# Nanobody variants against a CBS domain-containing protein

The target is a CBS domain-containing protein: MTNNTTTTIVKDVMWTQVDIVNSKCTVQNALNDMQHKKTKMLLVDKSHVYDEYGVVLISDIASKVIAKDRALDRVNVYEIMNKPAISVHSNMDIRYCAKLLTNFNLSRCPVLDNGKIVGMVSLTSIVFNSLRIV

The starting nanobody, numbered sequentially along the chain, is: QWQLVESGGGLVQAGGSLRLSCTASGFTFSKNPMGWYRQTAGNEREWVALILDSGQTIYADSVKGRFTISRDNAKNTVYLQMNSLKPEDTAVYYCTALDQEDVDSPKVYWGQGTPVTVSS

Computed backbone of the complex, before any changes:
Amino acid sequence: MTNNTTTTIVKDVMWTQVDIVNSKCTVQNALNDMQHKKTKMLLVDKSHVYDEYGVVLISDIASKVIAKDRALDRVNVYEIMNKPAISVHSNMDIRYCAKLLTNFNLSRCPVLDNGKIVGMVSLTSIVFNSLRIV
Amino acid sequence: QWQLVESGGGLVQAGGSLRLSCTASGFTFSKNPMGWYRQTAGNEREWVALILDSGQTIYADSVKGRFTISRDNAKNTVYLQMNSLKPEDTAVYYCTALDQEDVDSPKVYWGQGTPVTVSS
């Protein structure tokens, strides 16, 4: 029996240029300093050795700040972040990654290997990779 | 056109060393993660090593401590230094590049492969 399937893993579809911000900066400053806006994601750095990364999606800013009529410069990132960040490892099969993301109602998440940030993966990149395979 | 050209494959005795090279063209090399996969006969390709645009390296457990991936952005070249080779390292080794031009449409580009045979 020939195995013609090649397993696609998160490494194959992840984006490796991500933004990391301090939890105490304002949402305004985080957005002004954001270099990779198309990721639609900000990682929030750990503040101590036993801490976890947080994450702020652009959709979180829309829903928790703008929709609530709050000023971007009066809200700190830690007030709206999701912590601990839901993440995947880079060696995960994209089918499991897609299931995990949908189970948590997420469109994207950080990719962490051994506690280190290696990138970001999204449902969009998973789906469009599947189109190119065909 | 993205092109990846591998070299350095061949026959080597167990315990020996081999250095694979892959020269890339047609894209901005320094912005893209580079990697190596290998394929043994009758099996799917398996990931071996990845080097990010930042220079951070990641290895499969089966090669950690024996293989070293590195890159020279000035030469658009990625390397795989393979030490302490074992017969089970026998495979066709493929250079890969992860296209980072569009965050929503990633694509892996593959080289032609370079065969490595490790004799006992």

Every structure and effect described here comes from computational prediction, not from measurement.

## Q56→Y

Binder Q56, in CDR2, only grazes target K116, I117 and V118. For binding to the target, Q56→Y is predicted to be neutral, so the starting design remains the baseline.

The tyrosine rests against target K116 and V118. Meanwhile, binder Q100 loses its hydrogen bond to the target M14 backbone and binder K107 leaves target R132, so gains and losses may cancel.

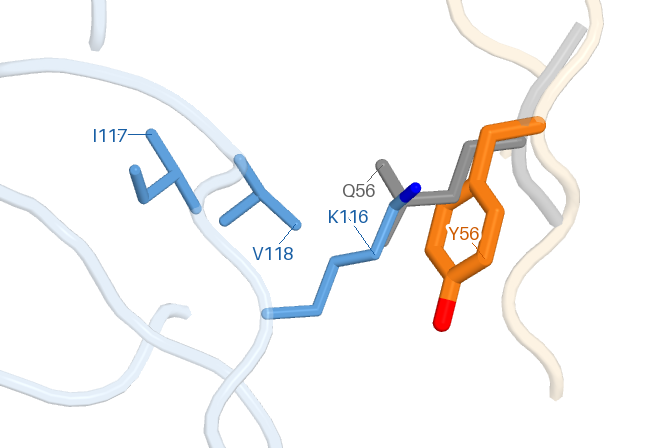
Q56→Y beside target K116, I117 and V118, with the old side chain gray, the new one orange and target residues blue. The close-ups each come from a single predicted structure, whose polar contacts are dashed; only those that persist from model to model count as bonds in the text.

## V103→P

Binder V103, in CDR3, nestles against target W15, K38 and T39. When V103→P is modeled, the complex is strongly destabilized, and valine stays.

The variant has no reliable pose to inspect. Proline restricts the backbone and removes its NH, which may distort this part of the loop.

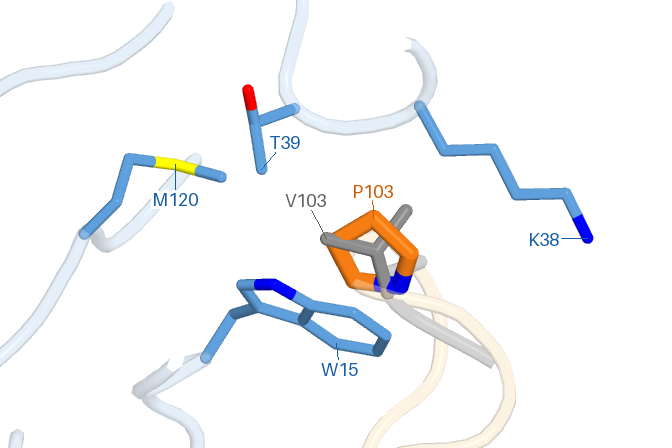
V103→P with target W15, K38, T39 and M120.

## L52→V

In CDR2, binder L52 leans on target V118. The prediction places L52→V far below the baseline, and the edit is dropped.

The new contacts are uncertain. Valine is still hydrophobic, but it is shorter and branches closer to the backbone, so it may not reach the same surface.

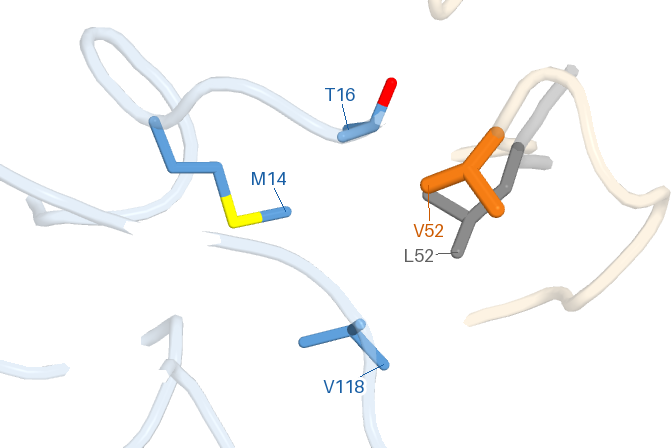
L52→V near target M14, T16 and V118.

## D104→T/K107→W

These CDR3 edits replace D104, which touches target T124, and K107, which lies along target R132. Their predicted effect on binding is strongly negative, and neither is kept.

No dependable complex emerges. Losing the aspartate or accommodating a bulky indole could each be costly, and the pair does not separate them.

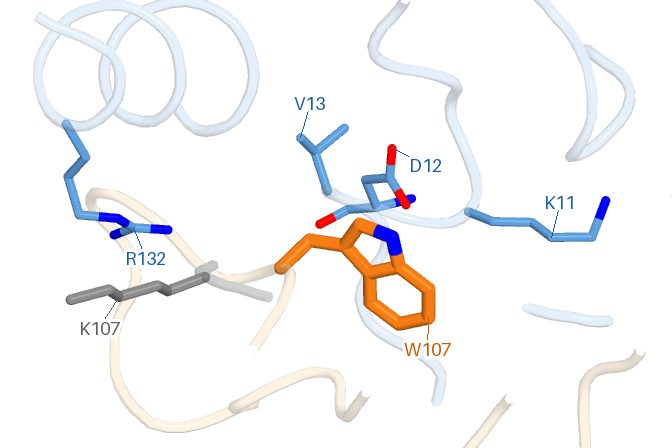
K107→W, with the variant overlaid on the baseline pose, near target K11, D12, V13 and R132.

## P106→T

Binder P106, in CDR3, sits against target V13 and S125, and its backbone hydrogen-bonds to target R132. For binding, P106→T is expected to be detrimental, so proline remains.

The variant's placement is unresolved. One possibility is that the proline ring holds the loop in a shape that threonine cannot maintain.

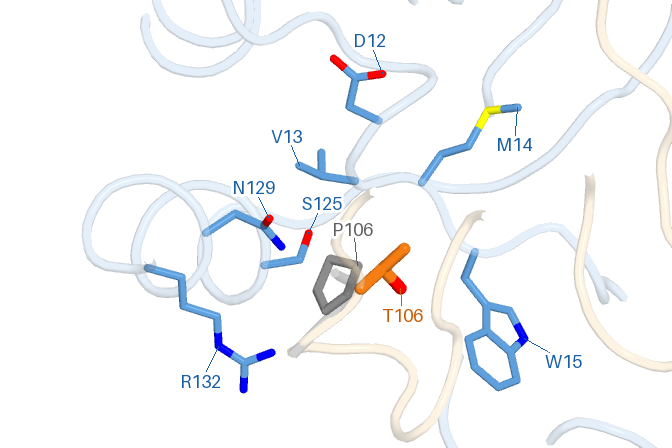
P106→T among target residues including V13, S125 and R132.

## D104→E

This edit lengthens binder D104, the neighbor of target T124, while keeping its charge. In the model, D104→E greatly destabilizes the complex, and the baseline is unchanged.

There is no trustworthy pose, but negative charge alone appears insufficient. Aspartate's short reach may matter too.

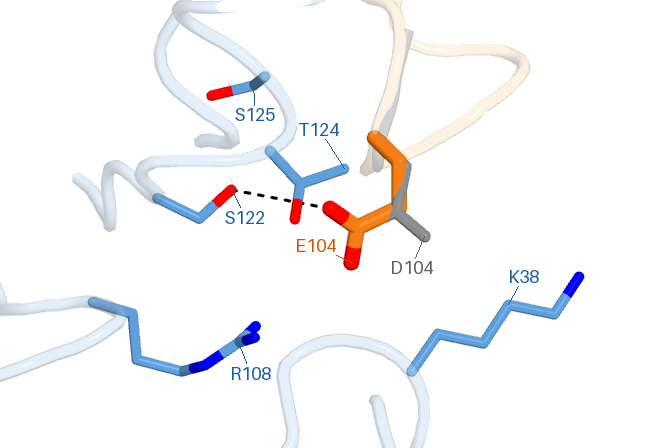
D104→E with target K38, R108, S122, T124 and S125.

## P106→S

Serine replaces the binder proline that contacts target V13, S125 and R132. P106→S is computed to fall below the baseline and is set aside.

Its contacts cannot be assigned with confidence. Because even a small residue loses ground, the likelier problem is the missing ring and its rigidity, not crowding.

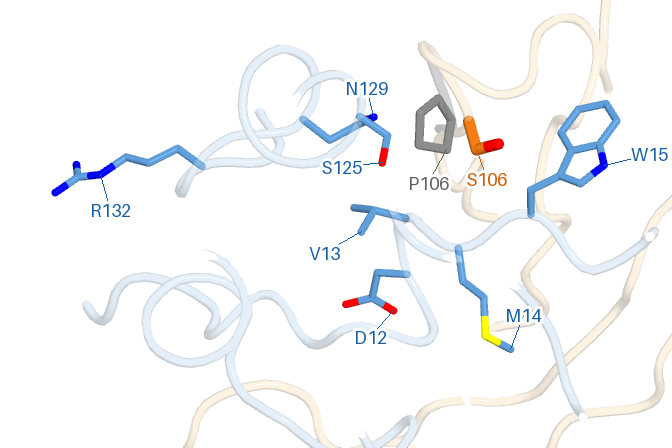
P106→S near target residues including V13, W15, S125 and R132.

## V108→T

Binder V108, in CDR3, presents a nonpolar side chain to target D12. The predicted effect of V108→T on binding is positive, and this variant becomes the baseline.

T108 still touches target D12 and now hydrogen-bonds to its backbone through both side chain and main chain. Threonine keeps valine's branched shape while adding a hydroxyl, which probably suits this exposed backbone. Nearby, binder D104 gains a main-chain hydrogen bond with target S125, and binder P106 reaches target W15. Contacts from binder L98 to target D12 and from binder K107 to target R132 are lost.

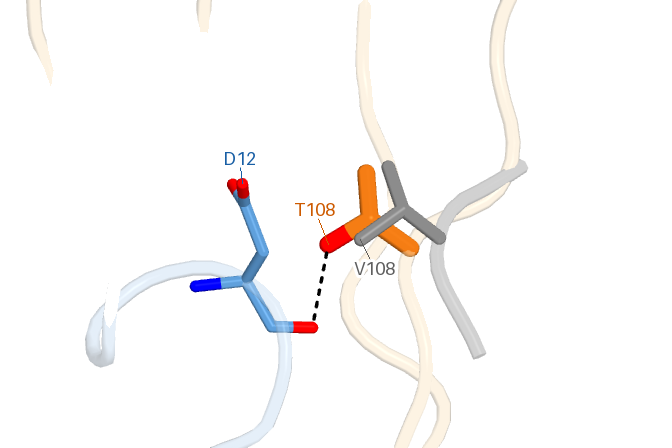
V108→T next to target D12.

## P106→M

In this baseline, binder P106 fits against target V13, M14 and W15, with a backbone hydrogen bond to target N129. For binding, P106→M is predicted to be highly detrimental and is not kept.

The model gives no convincing arrangement. Methionine is hydrophobic, but a long, flexible chain is probably a poor substitute for a compact ring.

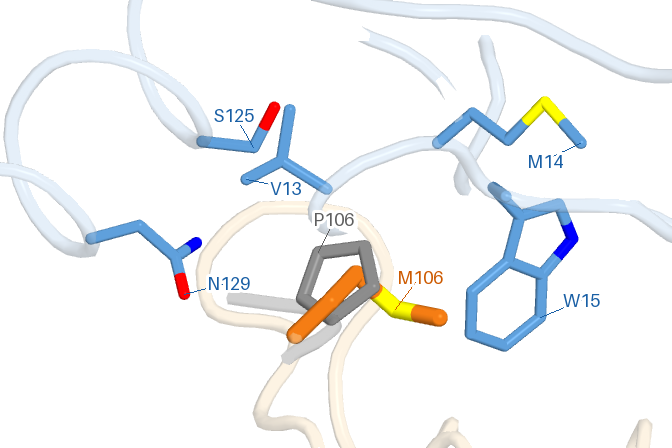
P106→M with target V13, M14, W15, S125 and N129.

## D53→E/I58→M

In CDR2, binder D53 now only brushes target T16 and Q17, while binder I58 contacts target V118. When D53→E/I58→M is modeled, the complex is stabilized, and both edits join the baseline.

E53 hydrogen-bonds to target T16 and Q17 and lies against the latter, while M58 keeps the contact with target V118. Glutamate's extra reach is a plausible explanation, but neither edit is tested alone, so the credit belongs to the pair.

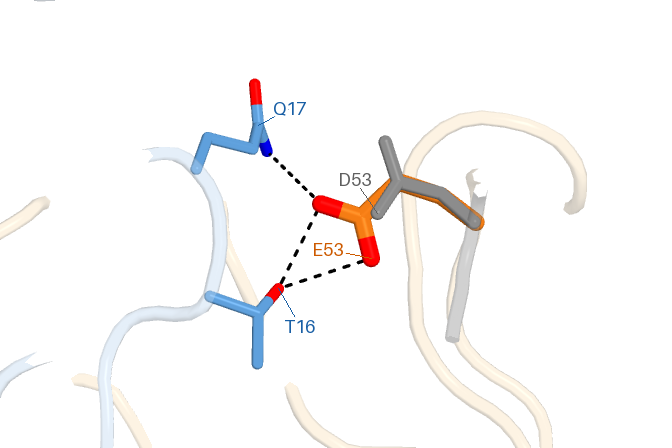
D53→E beside target T16 and Q17.

## D102→L/T108→S

Binder D102, in CDR3, makes marginal contact with target W15, whereas binder T108 both touches and hydrogen-bonds to target D12. The prediction puts D102→L/T108→S far below the baseline, so both are discarded.

The bound geometry is uncertain. Serine lacks the methyl that may orient threonine's hydroxyl, and leucine removes a charge from the loop. Either or both could be responsible.

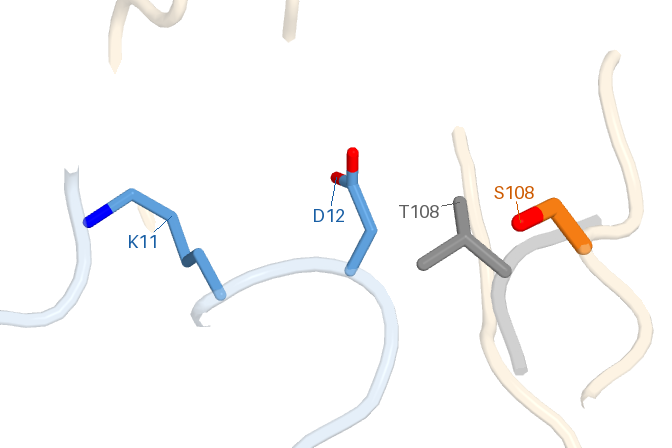
T108→S, with the variant overlaid on the baseline pose, near target K11 and D12.

## L50→F

Binder L50, in CDR2, rests on target K11. The computed effect of L50→F on binding is neutral, and leucine stays.

Phenylalanine retains that contact and also reaches target M14. The site seems to have room for a larger hydrophobic group without rewarding it.

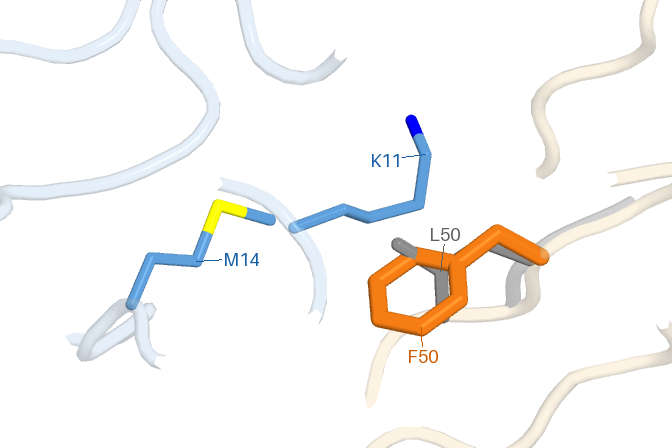
L50→F with target K11 and M14.

## Q100→N

Binder Q100, in CDR3, hydrogen-bonds to the backbone of target M14 and T16 and to the T16 side chain, while lying against W15 and T16. For binding, Q100→N is expected to be very detrimental, so glutamine is retained.

Asparagine keeps those hydrogen bonds and the contact with target W15, losing only the packing against T16. The contacts hardly explain so large a drop, though a shorter side chain might strain the loop to reach the same partners.

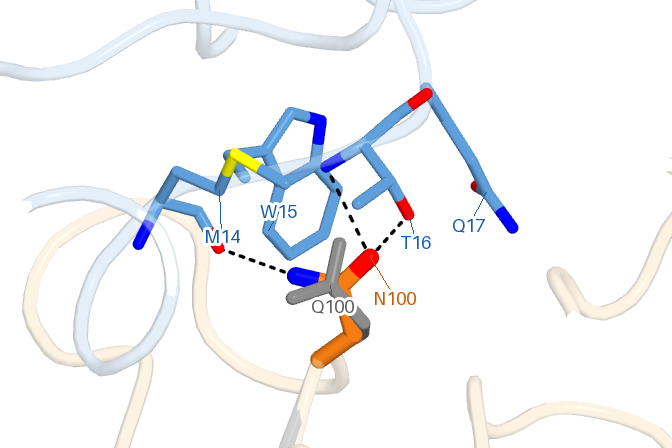
Q100→N alongside target M14, W15, T16 and Q17.

## Q100→T

Threonine replaces the same binder glutamine, which spans target M14 to T16. With Q100→T, the modeled complex is severely destabilized, and the baseline stands.

No reliable pose is available. Taken with asparagine, this suggests that the site needs glutamine's length as well as its polarity.

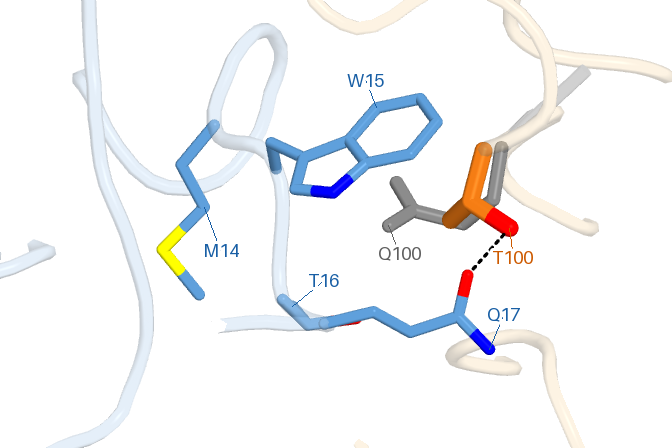
Q100→T alongside target M14, W15, T16 and Q17.

## L50→F/Q56→L

Binder L50 contacts target K11, and binder Q56 skims target I117 and V118. L50→F/Q56→L is predicted to be about level with the baseline and is not carried forward.

F50 again touches target K11 and M14. L56 finds no consistent partner, and binder M58 loses target V118. Since L50→F alone is also neutral, simply making position 56 hydrophobic appears to add little.

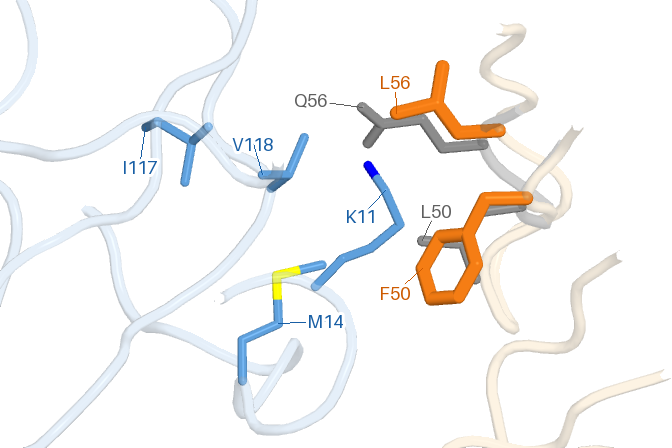
L50→F/Q56→L with target K11, M14, I117 and V118.

## P106→R

Binder P106 now lies among target V13, M14, W15 and S125, its backbone bonded to target N129. The predicted effect of P106→R on binding is strongly negative, and proline is kept.

The pose is again unresolved. Every replacement tried here loses ground, with methionine and arginine losing more than serine and threonine. That would fit a need for the ring plus a penalty for bulk, although the baselines differ.

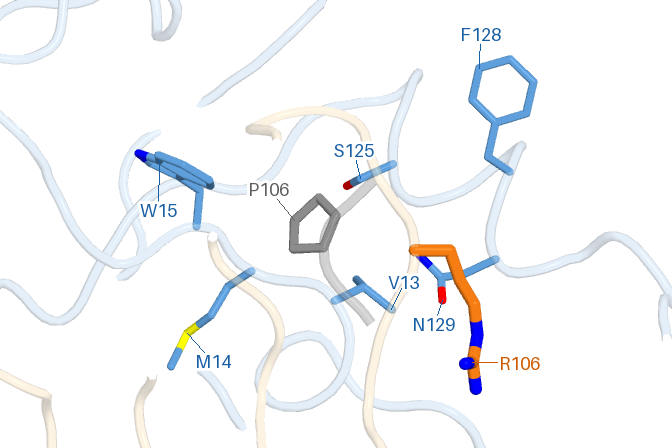
P106→R, overlaid on the baseline pose, with target V13, M14, W15, S125, F128 and N129.

## Q56→Y with E53, M58 and T108 present

Binder Q56 still has only glancing contact with target I117 and V118. For binding, Q56→Y is predicted to be beneficial in this background, and it is kept.

Y56 lies against target K116 and V118 and hydrogen-bonds to target D113, while binder L52 regains its contact with target V118. The hydrogen bond is absent when the same edit is made in the starting design, where it is neutral. The intervening edits may position CDR2 so that both ring and hydroxyl find partners.

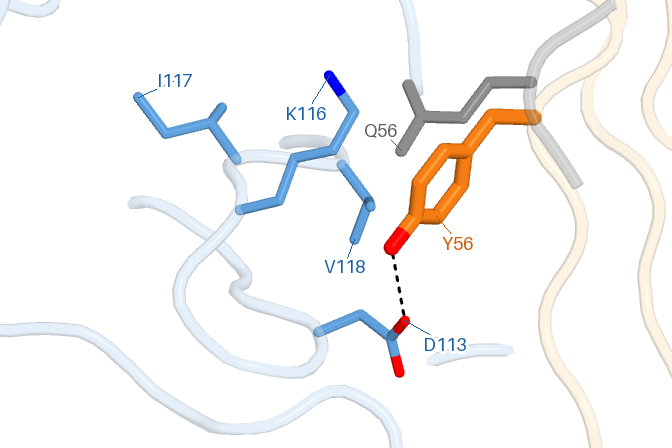
Q56→Y with target D113, K116, I117 and V118.

## What the predictions favor

The best design carries D53→E/Q56→Y/I58→M/V108→T and ranks far above the start, with a confidently predicted interface.

Its sequence is: QWQLVESGGGLVQAGGSLRLSCTASGFTFSKNPMGWYRQTAGNEREWVALILESGYTMYADSVKGRFTISRDNAKNTVYLQMNSLKPEDTAVYYCTALDQEDVDSPKTYWGQGTPVTVSS

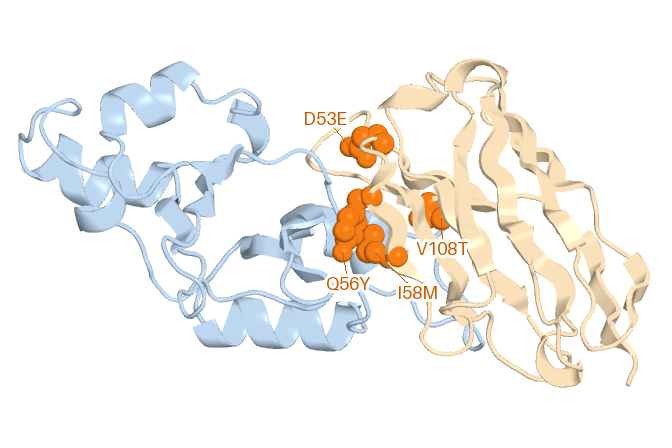
The whole final complex, with the target pale blue, the binder pale orange and side chains that differ from the start as orange spheres.

The predictions favor a CDR3 closely fitted to target residues D12 through T16. Binder Q100 and T108 supply an amide and a hydroxyl that bond to this stretch of backbone. Binder L98, V103 and P106 provide nonpolar packing around it, and D104 meets target T124 and S125. Shortening Q100, lengthening D104, putting proline at 103 and replacing P106 are all disfavored, the last especially with long side chains.

In CDR2, the favored arrangement has leucine at 52 against target V118 and tyrosine at 56 spanning target D113, K116 and V118. Glutamate at 53, bonding to target T16 and Q17, is favored together with methionine at 58. Position 50 accepts leucine or phenylalanine, whereas valine at 52 is best avoided.

Binder P33, Y37, E44 and W47 complete the modeled interface, meeting target T16, D12, T5 through T7, and K11 respectively. No variant changes them, so their preferences remain untested.